# Nanobody design against a Chloroflexota ribonuclease P protein

Target, the ribonuclease P protein component from Chloroflexota: MSPIRIKKENRLRKTKEFSLVYSKGDSWVNELLVLKAMPNGIQGVTRFGFSVGKRAGNAVVRNTIKRRTREAVRHIPIVDGWDLVFIAKSRANKAKYNQLLSSVHNLLEKASLLNTGTTSQE

Starting binder, a 124-residue nanobody (VHH): QVQLVESGGGLVQAGDSLTLSCAASGRTFSRSVMGWFRQHPGKEREFVASIWVKWDTPYYADSVKGRFTISRDDVKNMVYLQMNSLKPEDTAVYYCAANTLRYNWNDPESYDYWGQGTQVTVSS

Predicted starting complex, target first:
């Protein structure tokens, strides 16, 4: 399955977009990440935001975690019509890419946001 | 278990308005996607509108955008479909449905609970 391309339209960009997801979204948690998510009312569009807790390291470390988490999300099929924010916890600074990928997948599974098929889901 | 009961159908003239109601029983209403589907004679059920109850987030089929409005009342466990500017092609049996899987909001196969339907007939 091809990675999902994260285009400009698939990115949460504005502070108030993040704030809405933080205030109204549901939350799921594991050892490396927090996921906050809510429906966005836009057919065919899922948008992604990435945040890193300041305890995870300096700016270089935090940017590295963001890039790796974003890359992991690209490999996982996700349902349309949602705004998602992935928040990396401090432990994420020591995680290997495969651990981040598993962590992302686990949260999407817990949230029932994996796109497990292209048609009727039973 | 969720039980759904539609009401408000009937015979109207083109250009009229009509409100359909769906009473839901069960404790999962607030975490569900609630939907309206319709079935024209001899056709498969087609998506009309849905709403993520928790977030009050609606979606509409293109054929009804701007004319129909879906809404909900969390206290009464009701979902409504306000249908304005009705056309003869809106004639169908309208079904209320609940989807507890929380995705594929426009696919009838994703809805696990269904009402018995209410007839809407729009004469020209």
């Amino acid at each position: 399955m091809s990675p999902i391309r994260i285009k400009k339209e698939n990115r949460l960009r504005k502070t108030k977009e993040f704030s809405l997801v933080y205030s109204k979204g549901d939350s799921w948690v594991n050892e490396l990440l927090v996921l906050k998510a809510m429906p966005n009312g836009i057919q065919g569009v899922t948008r992604f935001g990435f945040s890193v807790g300041k305890r995870a390291g300096n700016a270089v470390v935090r940017n590295t975690i963001k890039r790796r988490t974003r890359e992991a999300v690209r490999h996982i099929p996700i349902v349309d019509g949602w705004d998602l924010v992935f928040i990396a916890k401090s432990r994420a600074n020591k995680a290997k890419y495969n651990q981040l990928l598993s962590s992302v997948h686990n949260l999407l599974e817990k949230a029932s946001l994996l796109n497990t098929g292209t048609t009727s889901q039973e | 278990q969720v039980q759904l009961v539609e009401s408000g159908g009937g015979l109207v003239q083109a250009g009229d308005s009509l409100t359909l109601s769906c009473a839901a029983s069960g404790r999962t209403f607030s975490r569900s996607v609630m939907g309206w589907f319709r079935q024209h004679p001899g056709k498969e059920r087609e998506f009309v509108a849905s709403i993520w109850v928790k977030w009050d987030t609606p979606y509409y089929a293109d054929s009804v955008k701007g004319r129909f409005t879906i809404s909900r009342d969390d206290v009464k466990n009701m979902v409504y479909l306000q249908m304005n500017s009705l056309k003869p092609e809106d004639t169908a049996v309208y079904y209320c449905a609940a989807n507890t899987l929380r995705y594929n909001w426009n696919d009838p196969e994703s809805y696990d609970y269904w009402g018995q339907g209410t007839q809407v007939t729009v004469s020209s």

The modelled site on the target comprised K24 in a helix; D26, A37, M38, P39 and W82 in strands; and the loop residues G25, N40 to G44, V79 to G81, S112, L113 and G117. Numbering is sequential along each chain and follows no antibody scheme.

All structures and effects on binding described here were computed, not measured. Each candidate was made from the best design so far, called the parent, and compared with it.

## 1. T57V

Predicted affinity rose with T57V in CDR2, and this candidate became the parent. The starting nanobody could not be placed reliably on the target, whereas the mutant docked with V57 against target P39. Replacing threonine's hydroxyl with a methyl group plausibly suited the nonpolar proline ring, although there were no starting contacts to compare.

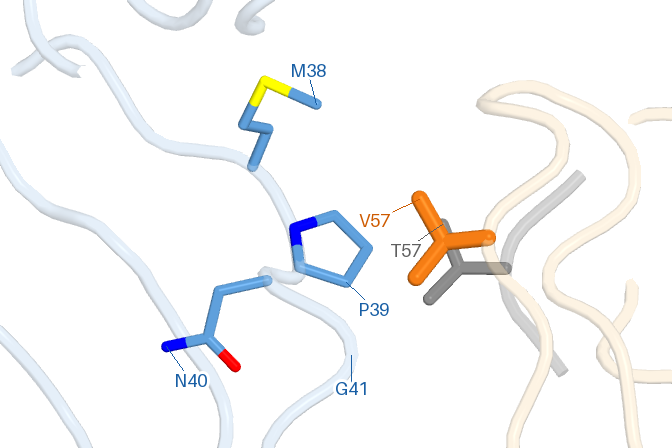
T57V beside target M38, P39, N40 and G41, with the old side chain gray, the new one orange and target residues blue. In every panel, a dashed line is a polar contact in that particular model; some don't hold up in repeat predictions, and the text doesn't count them.

## 2. S110A

The CDR3 mutation S110A left predicted affinity about the same and was not kept. Neither serine nor alanine made steady contact with the target. Elsewhere, binder Y59 gained a hydrogen bond to the backbone of target G81, with no evident benefit.

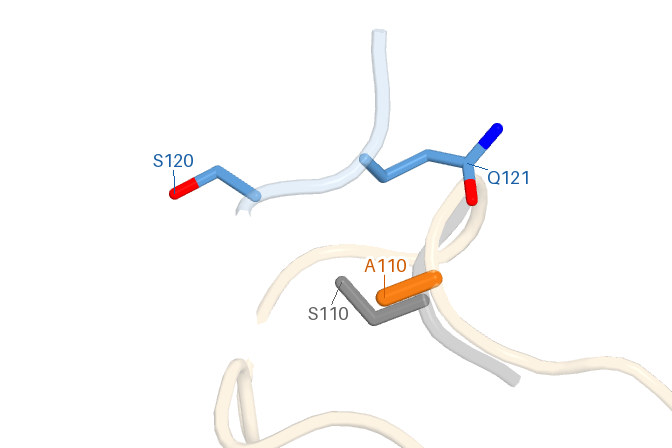
S110A with target S120 and Q121.

## 3. S110K

S110K, at the same position, increased predicted affinity and was carried forward. Lysine brought length and a positive charge, but like serine it had no persistent partner on the target. The contacts did not explain the gain.

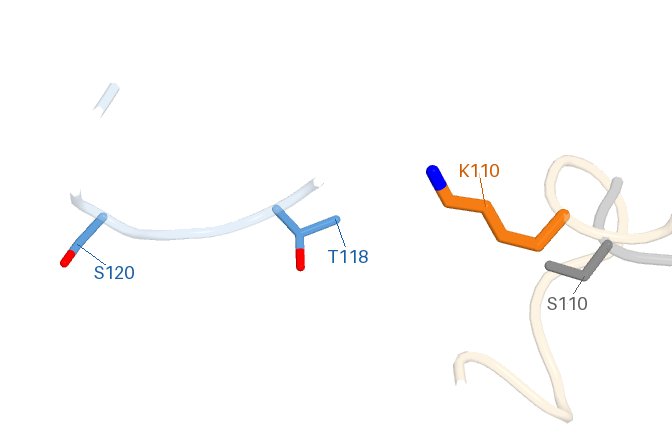
S110K with target T118 and S120.

## 4. R102G

With R102G in CDR3, predicted affinity held level, and the parent stayed. Arginine had formed a salt bridge with target D26, lain against target W82 and S112, and made a backbone hydrogen bond to W82. Glycine only grazed W82, and binder Y103 lost its contact with target V79. These interactions apparently contributed little on balance.

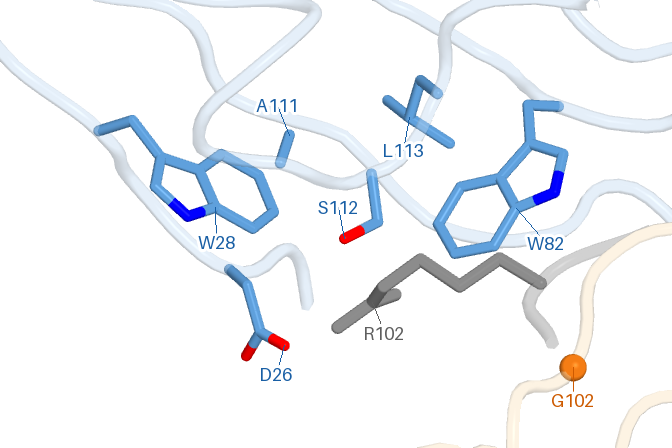
R102G among target D26, W82, S112 and L113.

## 5. R31N

R31N in CDR1 made no appreciable difference to predicted affinity and was set aside. Arginine had formed a salt bridge with target D26, while the shorter, neutral asparagine found no lasting contact. This charge pair also seemed dispensable.

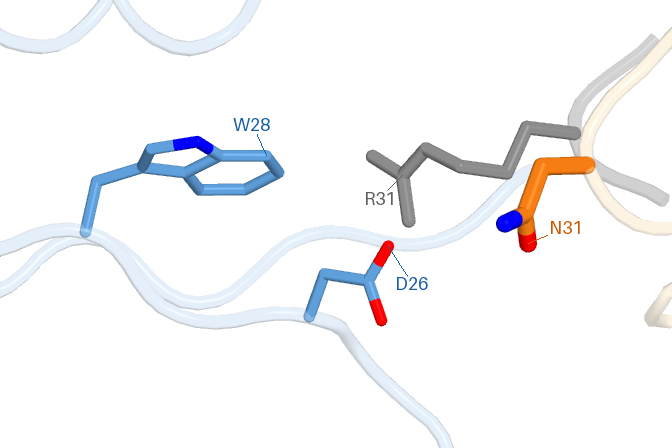
R31N near target D26 and W28.

## 6. W105Y

Predicted affinity increased with W105Y in CDR3, making this candidate the new parent. Tryptophan had rested against target Q43. Tyrosine kept that contact, added packing and a hydrogen bond with target D80, and hydrogen-bonded to the backbone of target G44. A smaller ring tipped with a hydroxyl probably suited these polar loops better.

Other contacts appeared too: binder V57 met target N40, binder Y59 met target I42, and the binder's framework residue Y60 formed a backbone hydrogen bond to target Q43.

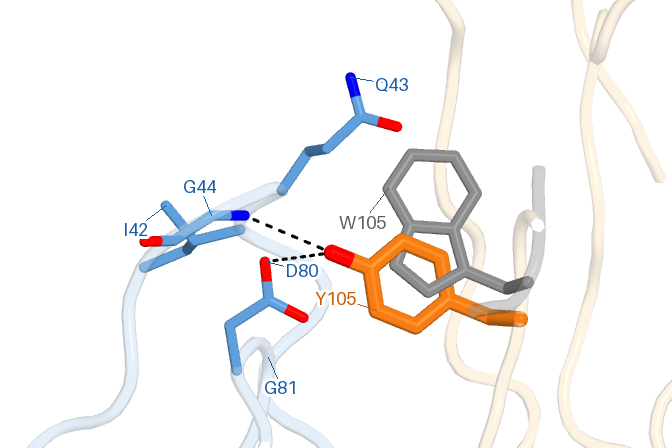
W105Y beside target Q43, G44 and D80.

## 7. Y103N

The candidate carrying Y103N in CDR3 roughly matched the parent in predicted affinity and was not retained. Tyrosine had lain across target W82, S112 and L113, whereas asparagine only brushed target V79 and S112. The aromatic ring therefore appeared to add little, despite its hydrophobic neighbours.

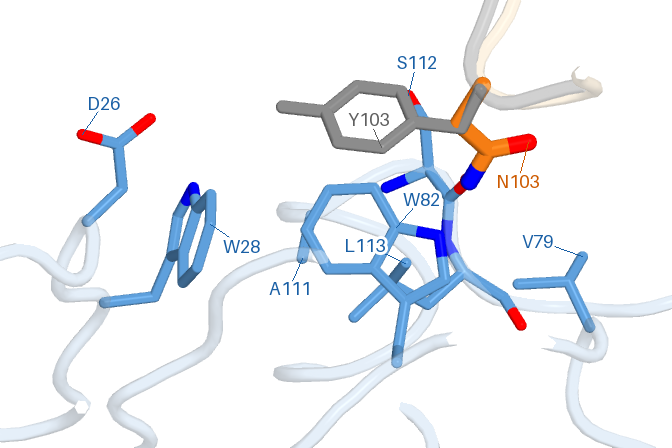
Y103N among target V79, W82, S112 and L113.

## 8. W55N

Predicted affinity fell sharply with W55N in CDR2, and the mutation was discarded. Tryptophan had nestled among target K24, D26, M38, P39 and W82 and hydrogen-bonded to the K24 backbone. With asparagine, the nanobody no longer had a reliable docking position. The indole likely served as an anchor, combining a hydrogen-bond donor with a broad nonpolar face that a small amide could not replace.

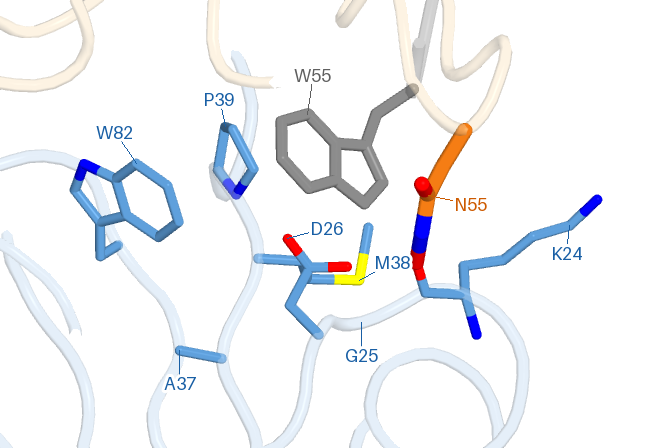
W55N among target K24, D26, M38, P39 and W82.

## 9. Y103P

Y103P in CDR3 left predicted affinity essentially unchanged, so the parent was kept. Of tyrosine's contacts with target W82, S112 and L113, proline preserved only that with S112, and binder Y105 lost its hydrogen bond to target D80. Neither the ring at binder position 103 nor that bond seemed essential.

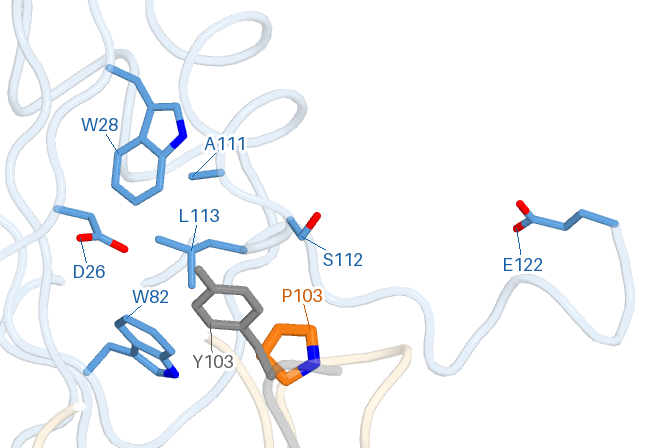
Y103P near target W82, S112 and L113.

## 10. R31Q and Y59N

Together, R31Q in CDR1 and Y59N in CDR2 decreased predicted affinity, and neither was kept. Binder R31 had no steady target contact in this parent, nor did glutamine. Binder Y59 had lain along target G41, I42 and Q43 and hydrogen-bonded to the backbones of target G41 and G81. Asparagine retained only the packing against G41.

Binder Y103 also lost contact with target S112, and binder Y105 lost its hydrogen bonds to target G44 and D80. The contacts pointed toward Y59N, but this candidate could not separate the two mutations.

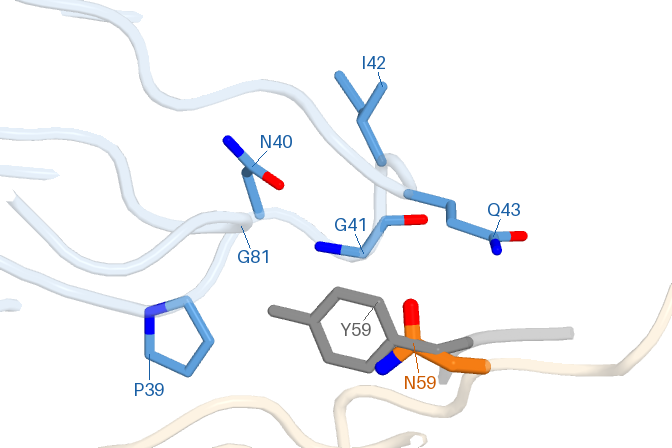
Y59N beside target G41, I42, Q43 and G81.

## 11. N104H

Predicted affinity stayed about where it was with N104H in CDR3, which was not adopted. Neither the amide nor the imidazole ring engaged the target consistently, in keeping with a neutral result.

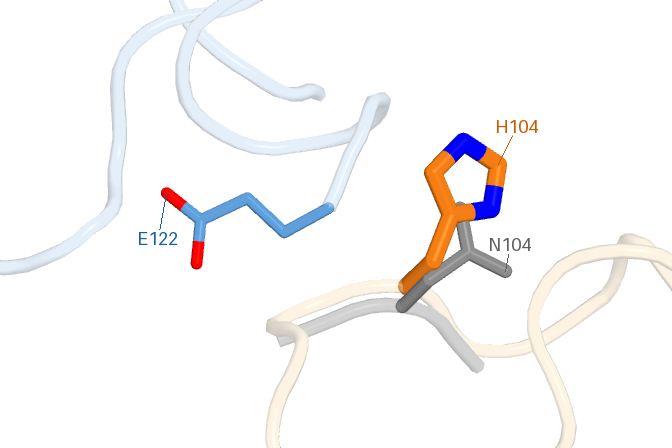
N104H with target E122.

## 12. R102K

R102K in CDR3 had no clear effect on predicted affinity, and arginine remained. In this parent, binder R102 no longer held the contacts described for candidate 4, and lysine established none. The mutation conserved the charge at a position that had already tolerated glycine.

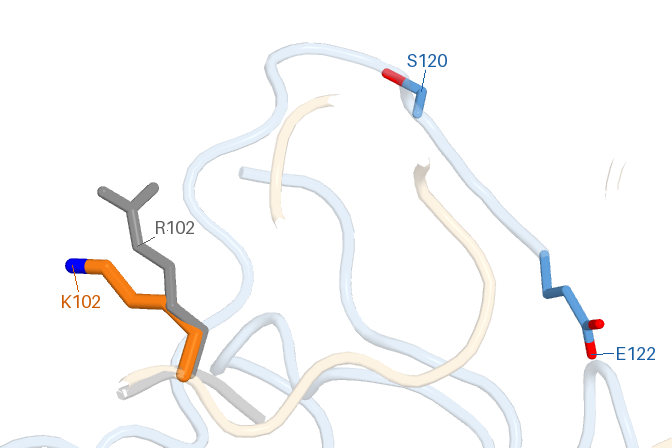
R102K with target S120 and E122.

## 13. Y59Q

With Y59Q in CDR2, predicted affinity fell, and the candidate was dropped. Glutamine only skimmed target G41, giving up tyrosine's packing along G41 to Q43 and its hydrogen bonds to the target backbone at G41 and G81. The nanobody shifted, separating binder V57 from target N40 and binder Y103 from target W82 and S112.

This single mutation showed that position 59 mattered in its own right. Glutamine can form hydrogen bonds too, so tyrosine's advantage probably lay in a rigid ring that both covered the loop and positioned its hydroxyl.

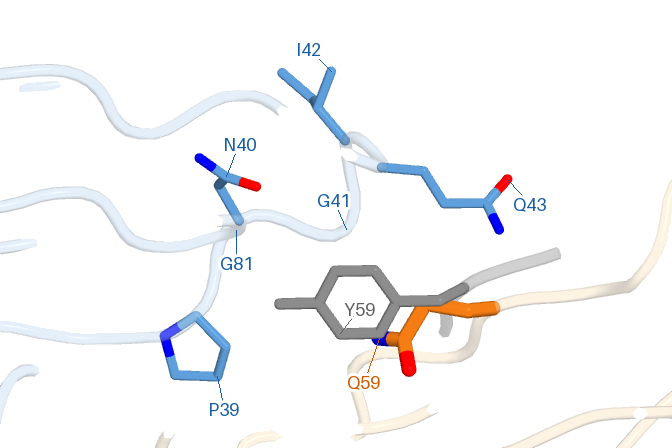
Y59Q beside target N40, G41, I42, Q43 and G81.

## 14. W52F and Y103A

Pairing W52F in CDR2 with Y103A in CDR3 increased predicted affinity, and both passed into the parent. Phenylalanine sat against target P39 and W82, as tryptophan had. Alanine gave up tyrosine's contacts with target S112 and L113, but fitted against target V79 and W82 and made a backbone hydrogen bond to W82. The gain came despite the loss of hydrogen bonds from binder Y105 to target D80 and from binder N106 to target Q43.

Less bulk may have let the CDR3 backbone settle closer to target W82. Neither mutation was tried alone, so the credit belonged to the pair.

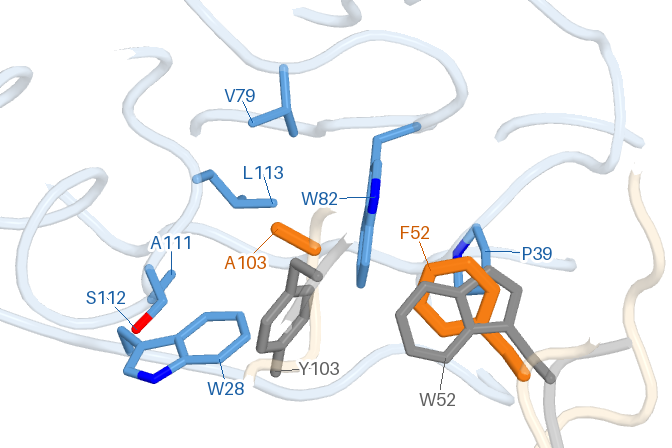
W52F and Y103A among target P39, V79, W82, S112 and L113.

## 15. K54I

K54I in CDR2 brought a large decrease in predicted affinity and was rejected. Lysine had formed a salt bridge with target D26, while the uncharged, branched isoleucine made no stable contact. This charge pair appeared far more important than those that binder R31 and R102 had once made with the same aspartate, perhaps because it lay directly beside binder W55.

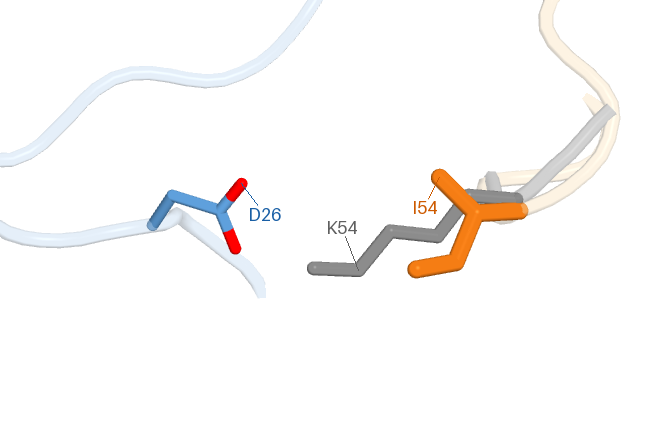
K54I near target D26.

## 16. F52H and A103H

Predicted affinity decreased when F52H in CDR2 was combined with A103H in CDR3, so the parent stood. Binder H52 still touched target P39 and W82. Binder H103 reached target W82, S112 and L113, but lacked alanine's contact with V79 and backbone hydrogen bond to W82. Elsewhere, binder N104 gained a hydrogen bond to target N115, and binder Y59 lost contact with target P39.

A more polar ring at position 52, renewed bulk at 103, or both could have been responsible.

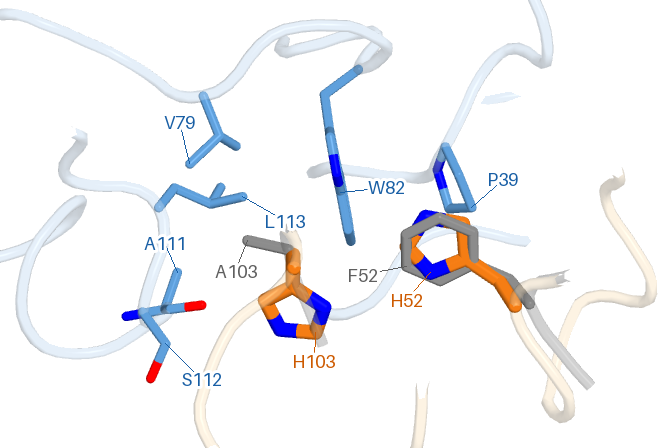
F52H and A103H among target P39, V79, W82, S112 and L113.

## Final design

Candidate 14 was the best overall, carrying W52F, T57V, Y103A, W105Y and S110K. Its predicted affinity was far above that of the starting nanobody, and its interface was modelled with confidence.

Final sequence: QVQLVESGGGLVQAGDSLTLSCAASGRTFSRSVMGWFRQHPGKEREFVASIFVKWDVPYYADSVKGRFTISRDDVKNMVYLQMNSLKPEDTAVYYCAANTLRANYNDPEKYDYWGQGTQVTVSS

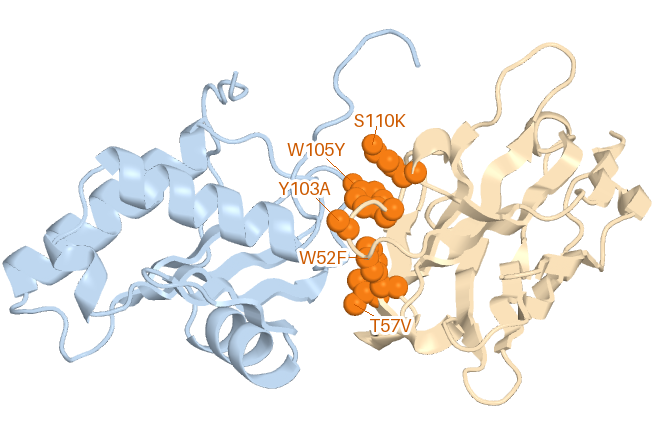
The final complex, with the target pale blue, the binder pale orange and side chains that differ from the start shown as orange spheres.

## What this target wants from a binder

The predictions favored an interface built around CDR2. The strongest evidence was for a positive side chain at binder position 54, paired with target D26, and tryptophan at 55, covering target K24, M38, P39 and W82. Tyrosine was preferred at 59, where it lay along the target's P39 to Q43 stretch and hydrogen-bonded to backbone atoms. A small nonpolar valine at 57 suited target P39.

In CDR3, the predictions favored tyrosine over tryptophan at 105, facing target Q43, G44 and D80. Alanine at 103 and phenylalanine at CDR2 position 52 were favored as a pair around target W82. Lysine at 110 helped for reasons the contacts did not reveal, while the single mutations at binder positions 31, 102 and 104 made little difference.

The changes to avoid, as judged by predicted affinity, were trading the binder's K54 charge for a hydrophobic side chain, replacing its W55 or Y59 ring with an amide, and placing histidines at 52 and 103 together.